# A nanobody against a protein related to methylated-DNA-protein-cysteine methyltransferases

The surface our nanobody covers is a patch of short helices and loops, offering exposed backbone, aromatic rings and a few charged side chains. It belongs to a methylated-DNA-protein-cysteine methyltransferase related protein from Desulfobulbales.

Here is the target: MTSFTSQAITLIRAIPAGTVTTYGAISTAAGNHRGARQIARLLAGSSEALRLPWHRVVNKDGIIPPRLSMGHIEQRRLLTAEGVEVSADGRIDLSRFFWLPGDPSRPSAT

And here is the starting binder: EVQLVESGGGVVQPGGSLRLSCAASGFTISDYATYWYRQAAGIERELIASISPNGGTNYVKSVKGRFTISRDNSENTMYLQMNSLRAEDTGLYYCAKLKPGVTIGSDSLLLGLFYWGQGTLVTVSS

Backbone model:
Amino acid sequence: MTSFTSQAITLIRAIPAGTVTTYGAISTAAGNHRGARQIARLLAGSSEALRLPWHRVVNKDGIIPPRLSMGHIEQRRLLTAEGVEVSADGRIDLSRFFWLPGDPSRPSAT
Amino acid sequence: EVQLVESGGGVVQPGGSLRLSCAASGFTISDYATYWYRQAAGIERELIASISPNGGTNYVKSVKGRFTISRDNSENTMYLQMNSLRAEDTGLYYCAKLKPGVTIGSDSLLLGLFYWGQGTLVTVSS
Repeated sequence: MTSFTSQAITLIRAIPAGTVTTYGAISTAAGNHRGARQIARLLAGSSEALRLPWHRVVNKDGIIPPRLSMGHIEQRRLLTAEGVEVSADGRIDLSRFFWLPGDPSRPSAT
Repeated sequence: EVQLVESGGGVVQPGGSLRLSCAASGFTISDYATYWYRQAAGIERELIASISPNGGTNYVKSVKGRFTISRDNSENTMYLQMNSLRAEDTGLYYCAKLKPGVTIGSDSLLLGLFYWGQGTLVTVSS
């Protein structure tokens, strides 16, 4: 498991219930600002096995895009159960619900 | 229009306490994630704490256990209780709220996505 992947998993597990973050925010905090697609692949491939809160990660616009897997329906259900408002077109107001990931590899100043 | 006004900063000795306030107008504070940032001289603003609409709180490691974020919805005000203050906590403290309609990708200029207050100065000196 790469350092980027390990850090991404740590950040994803830290997303509080009732909030969302974006693929790009996670990838940047994990040390690769170009890694949003890698975050998406990680969540698609490993969320069940690692029990990740994949539903709390959305695109940069706050949208849950429709998917052939119909996973967007389950994502909406899980978010709504946590109190996140999701519009009919799958949009979440990031100004209300966004969670900014911390840098898990960087110690805070003393 | 959205306004955030910080207050409560001051000079305090190491180990001391301060309580900061962020009076909000133009939005209902309990409907939005809101944030405390701080900025030491010559460096970037850093996130230190946030509170979500459902009341969930988050802290960076350096302040966890010493700082407590809260809000009083009837006063439309967010607070930061700062205990066990250290010299490293010296800086300008801001409250923040994201602008409406923001896009947050990996290349976003994150500080430009927020409404900011003017800041309140906290000085921890022996």

The structures and outcomes we discuss are a model's predictions, plausible but never checked by experiment. Numbering is sequential along each chain, with no antibody scheme. Every mutation is in the binder, and each mutant is built from and compared with the working design, the best so far.

## The binding loops across the patch

We begin with Y to F at position 35 in CDR1, P to A at 53 in CDR2, and I to L at 104 in CDR3. This mutant is a poorer predicted binder. Position 35 loses its hydroxyl and its hydrogen bond to the target's F98 backbone, alanine gives up proline's contact with target F97, and the pose shifts. Leucine keeps isoleucine's contacts, so the other two mutations look the likelier causes.

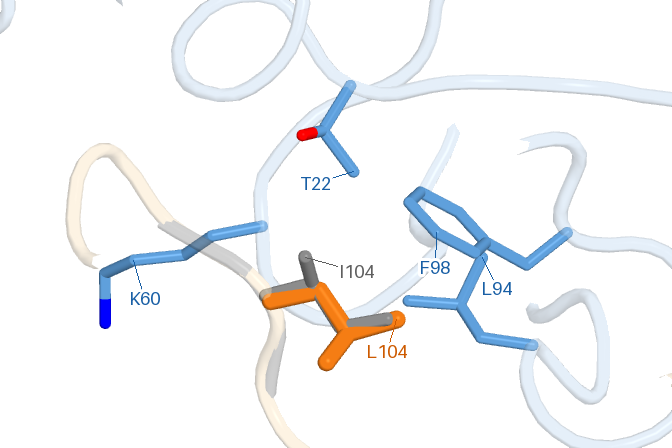
I to L at position 104 beside target T22, K60, L94 and F98, with the old side chain gray, the new orange and target residues blue. Only one of the repeated predictions is pictured each time, with dashes for its possible hydrogen bonds; the text goes by what most predictions agree on, which may be fewer bonds.

Within CDR3, take T to S at position 103, G to D at 105 and L to F at 110. The result is a large predicted loss. Serine hydrogen-bonds to target K60 and D61, aspartate lies against that lysine, and position 110 still meets target L100. These contacts leave the loss unexplained.

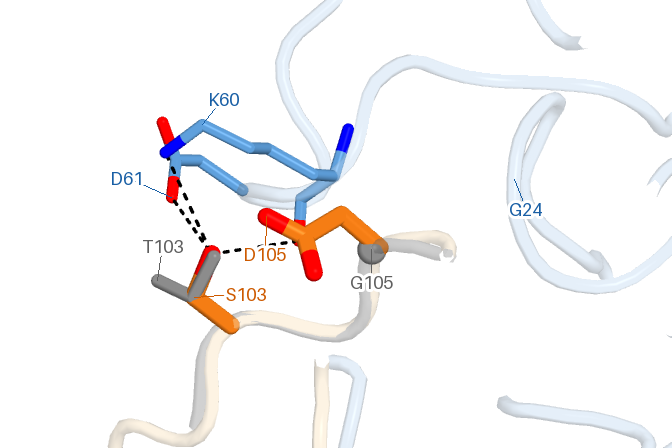
T to S at position 103 and G to D at 105, with target G24, K60 and D61.

Now D to F at position 31 in CDR1, S to P at 52 in CDR2, and L to I at 110. Together they are predicted to boost binding, and we carry them forward. Proline rests on target T19, which serine only grazes, while the other positions keep their contacts. That closer fit may help, though no mutation is tested alone.

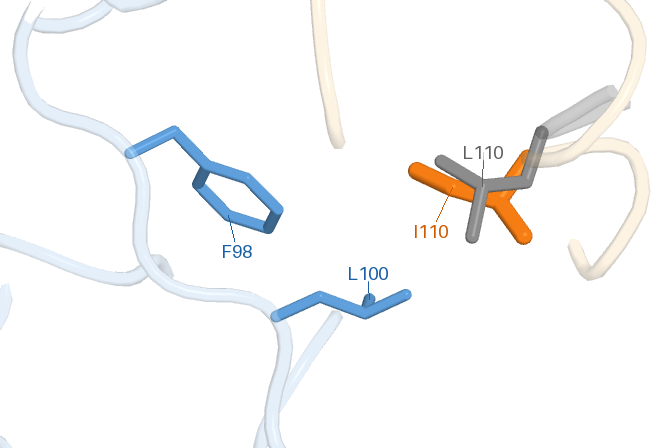
L to I at position 110, with target F98 and L100.

Next come N to W at position 58 in CDR2 and D to E at 107 in CDR3. This mutant is predicted to bind better and becomes the working design. In a shifted pose, position 58 leaves target P16 but stays on target W99, where a broad aromatic ring plausibly buries more surface. The longer glutamate just reaches target H33.

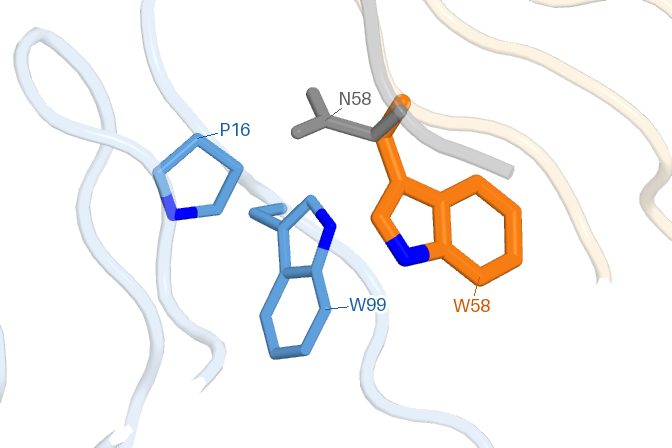
N to W at position 58, with target P16 and W99.

## Around the target's S95 to F98

With A to W at position 33 in CDR1 and E to T at 107, we get a much poorer predicted binder. The model cannot place it reliably. Binder A33 shares a backbone hydrogen bond with target R96, and such a close approach probably leaves little room for tryptophan.

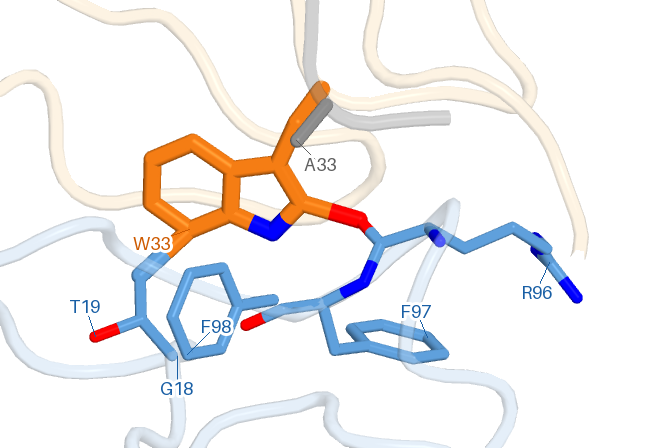
A to W at position 33, with target T19, R96, F97 and F98.

Combining S to F at position 50 in CDR2 with L to H at 98 in CDR3 is predicted to diminish binding sharply. Again, no dependable pose emerges. In the working design, the serine skims target W99 and the leucine sits against target S95 and F98. Crowding at one site or added polarity at the other could be responsible.

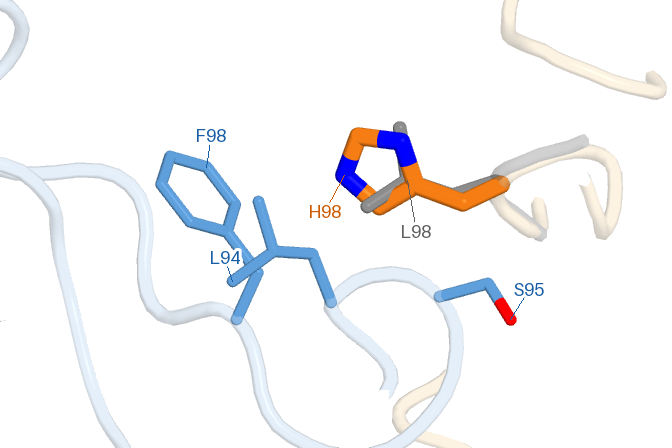
L to H at position 98, overlaid on the earlier pose, with target L94, S95 and F98.

What about Y to N at position 32 in CDR1, P to Q at 53 and I to M at 110? This mutant is predicted to bind far worse. Glutamine adds hydrogen bonds to target R96, but asparagine loses most of tyrosine's packing against target S95 and R96, and methionine leaves target L100. The pose shifts, moving binder A33's backbone bond to target S95. The new bonds apparently cannot repay the lost packing.

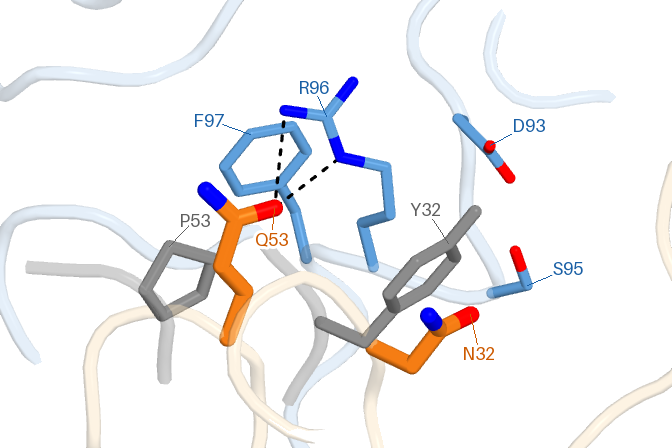
P to Q at position 53 and Y to N at 32, with target S95, R96 and F97.

Pairing A to E at position 33 with L to H at 98 gives a steep predicted loss. The binder's placement is uncertain, so we cannot read new contacts. Both mutations bring polar groups toward the target's S95 to F98, where burying them may be costly.

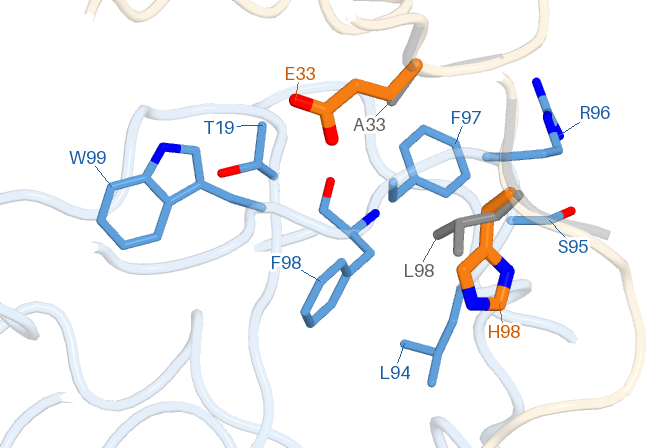
L to H at position 98 and A to E at 33, overlaid on the earlier pose, with target T19 and L94 to W99.

Consider Y to W at position 35 with S to G at 108 in CDR3. We have a predicted gain, and both join the working design. Tryptophan trades tyrosine's hydrogen bond for packing against target F98, while position 108 has no lasting contact either way. As the pose shifts, binder W58 reaches target P104, and binder L109 takes over target F98 and L100 from binder L98 and I110. This rearranged hydrophobic cluster may fit more snugly.

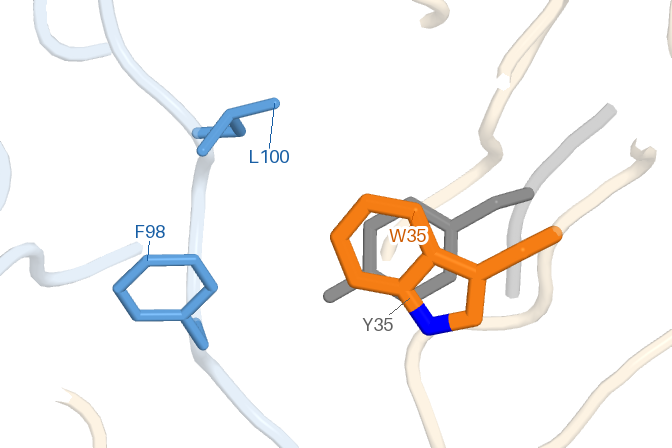
Y to W at position 35, with target F98 and L100.

## The target's L94 and F98 patch and T19 edge

Here we make F to L at position 31 and I to R at 104. The pair is predicted to diminish binding greatly, and the model finds no convincing pose. Isoleucine normally nestles against target L94 and F98 while its backbone bonds to target T22 and K60. A long, charged arginine probably suits that greasy patch badly.

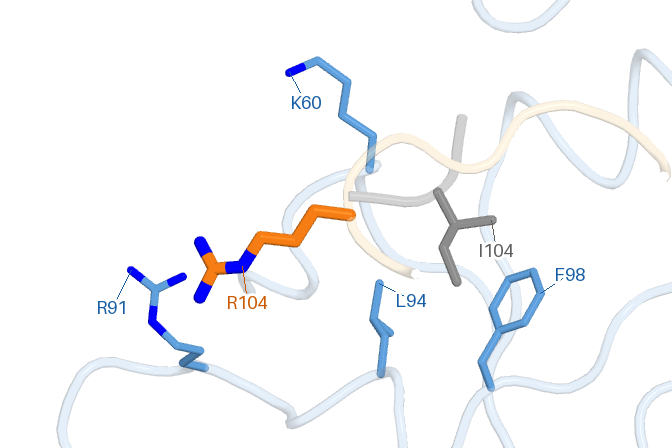
I to R at position 104, with target K60, R91, L94 and F98.

The mutant with F to Y at position 31, A to D at 33 and V to L at 102 in CDR3 is a far poorer predicted binder. Its pose is unresolved. Valine only brushes target K60, L94 and S95, so I would sooner suspect aspartate, which puts charge beside the backbone bond to target R96.

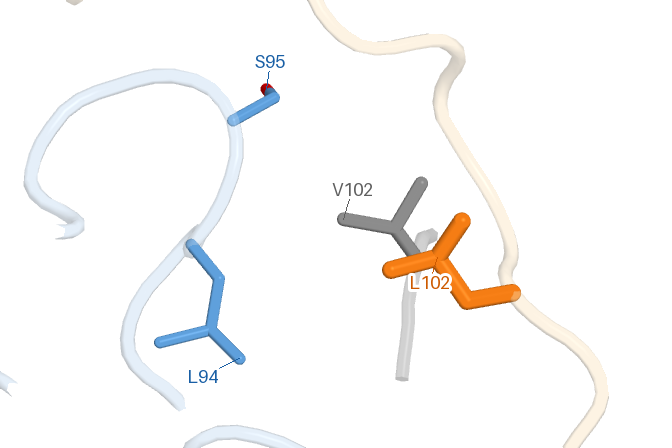
V to L at position 102, overlaid on the earlier pose, with target L94 and S95.

Then we have W to Y at position 35 and P to G at 52. The predicted loss is large. Tyrosine hardly reaches target F98, glycine lets go of target T19, and binder A33 loses its bond to target R96. Less packing and a more flexible CDR2 could both contribute.

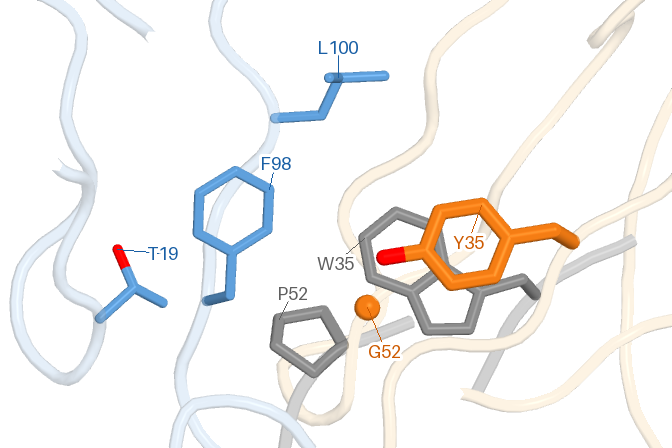
W to Y at position 35 and P to G at 52, with target T19, F98 and L100.

With P to I at position 53 and G to S at 105, predicted binding is essentially unchanged, and the working design stays. Isoleucine keeps target F97 but not R96, and serine leans on target K60. The pose shifts, with binder P52 exchanging target T19 for W99, so gains and losses may cancel.

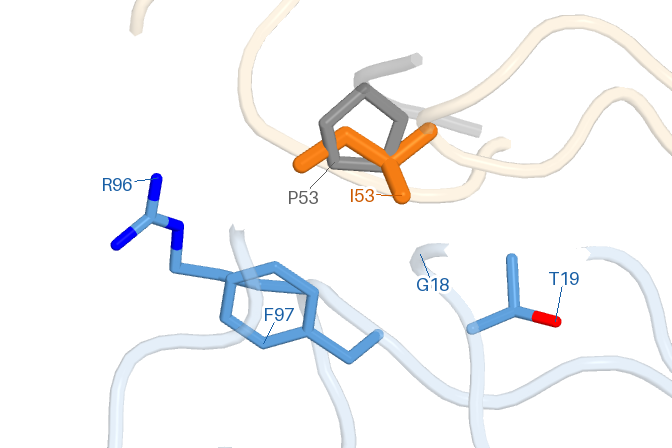
P to I at position 53, with target G18, T19, R96 and F97.

Take P to L at position 52, I to S at 104 and L to Y at 109 in CDR3. This mutant is predicted to bind much worse, with no trustworthy pose. All three original side chains pack against the target, and serine seems too small and polar to cover target L94 and F98.

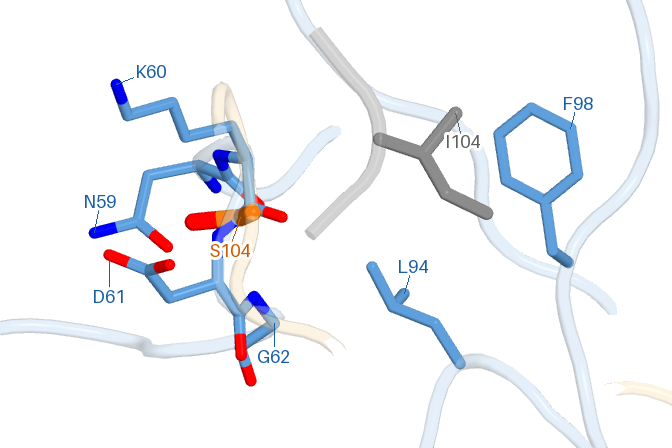
I to S at position 104, overlaid on the earlier pose, with target K60, L94 and F98.

Making I to V at position 104 and L to F at 109 brings a heavy predicted loss. Valine preserves isoleucine's contacts, whereas phenylalanine loses leucine's hold on target F98 and L100. Other binder residues move in, seemingly without compensating. That points to shape at 109, although valine's smaller size may matter too.

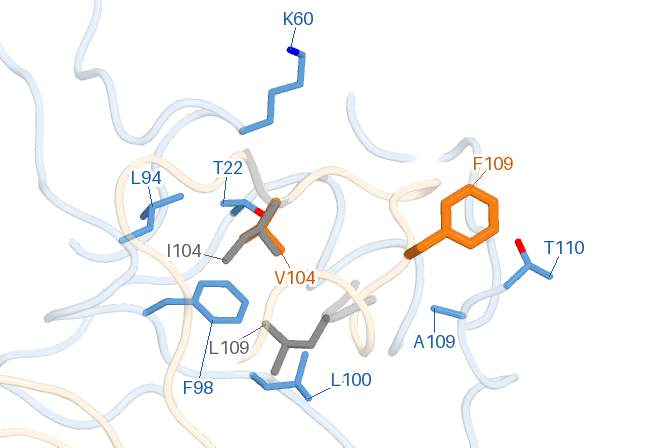
I to V at position 104 and L to F at 109, with target T22, K60, L94, F98 and L100.

In CDR2, P to Y at position 53 and N to T at 54 yield a poorer predicted binder. Threonine keeps the bond to target A17's backbone, and tyrosine stays on target F97 while leaving R96. Binder A33 loses its backbone bond and binder P52 slips off target T19, perhaps because the larger ring displaces its neighbours.

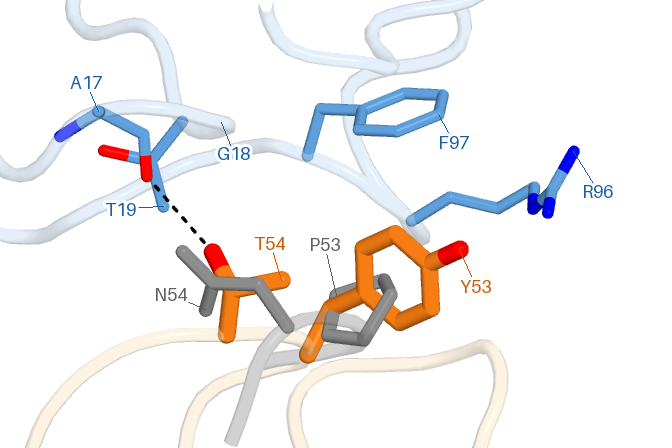
N to T at position 54 and P to Y at 53, with target A17, T19, R96 and F97.

## The whole interface

The best design overall is: EVQLVESGGGVVQPGGSLRLSCAASGFTISFYATWWYRQAAGIERELIASIPPNGGTWYVKSVKGRFTISRDNSENTMYLQMNSLRAEDTGLYYCAKLKPGVTIGSEGLILGLFYWGQGTLVTVSS

It carries F31, W35, P52, W58, E107, G108 and I110. Its interface is modelled with confidence, and it is predicted to bind far better than the start.

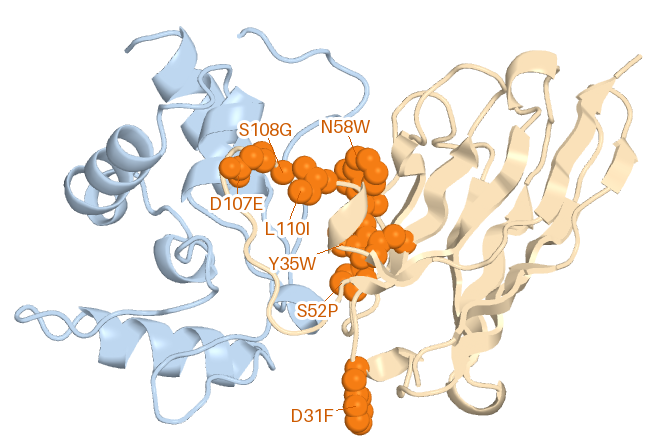
The final complex, target pale blue and binder pale orange, with side chains that differ from the start as orange spheres.

So what does this target want? The predictions favor hydrophobic cover for its L94, F98 and L100, supplied by binder W35, I104 and L109. Around that core, they favor binder Y32 against target S95 and R96, binder P52 on target T19, and binder W58 by target P104. Binder position 53 covers target F97, with proline or apparently isoleucine.

They also favor keeping the hydrogen bonds from binder positions 31 and 33 to target R96, 54 to target A17, 103 to target D61, 104 to target T22 and K60, and 106 to target T28. They argue against bulk or charge at binder position 33, polar residues at 98 and 104, glycine at 52 and aromatic rings at 109. Because the mutations always arrive in groups, each single-position preference remains an inference.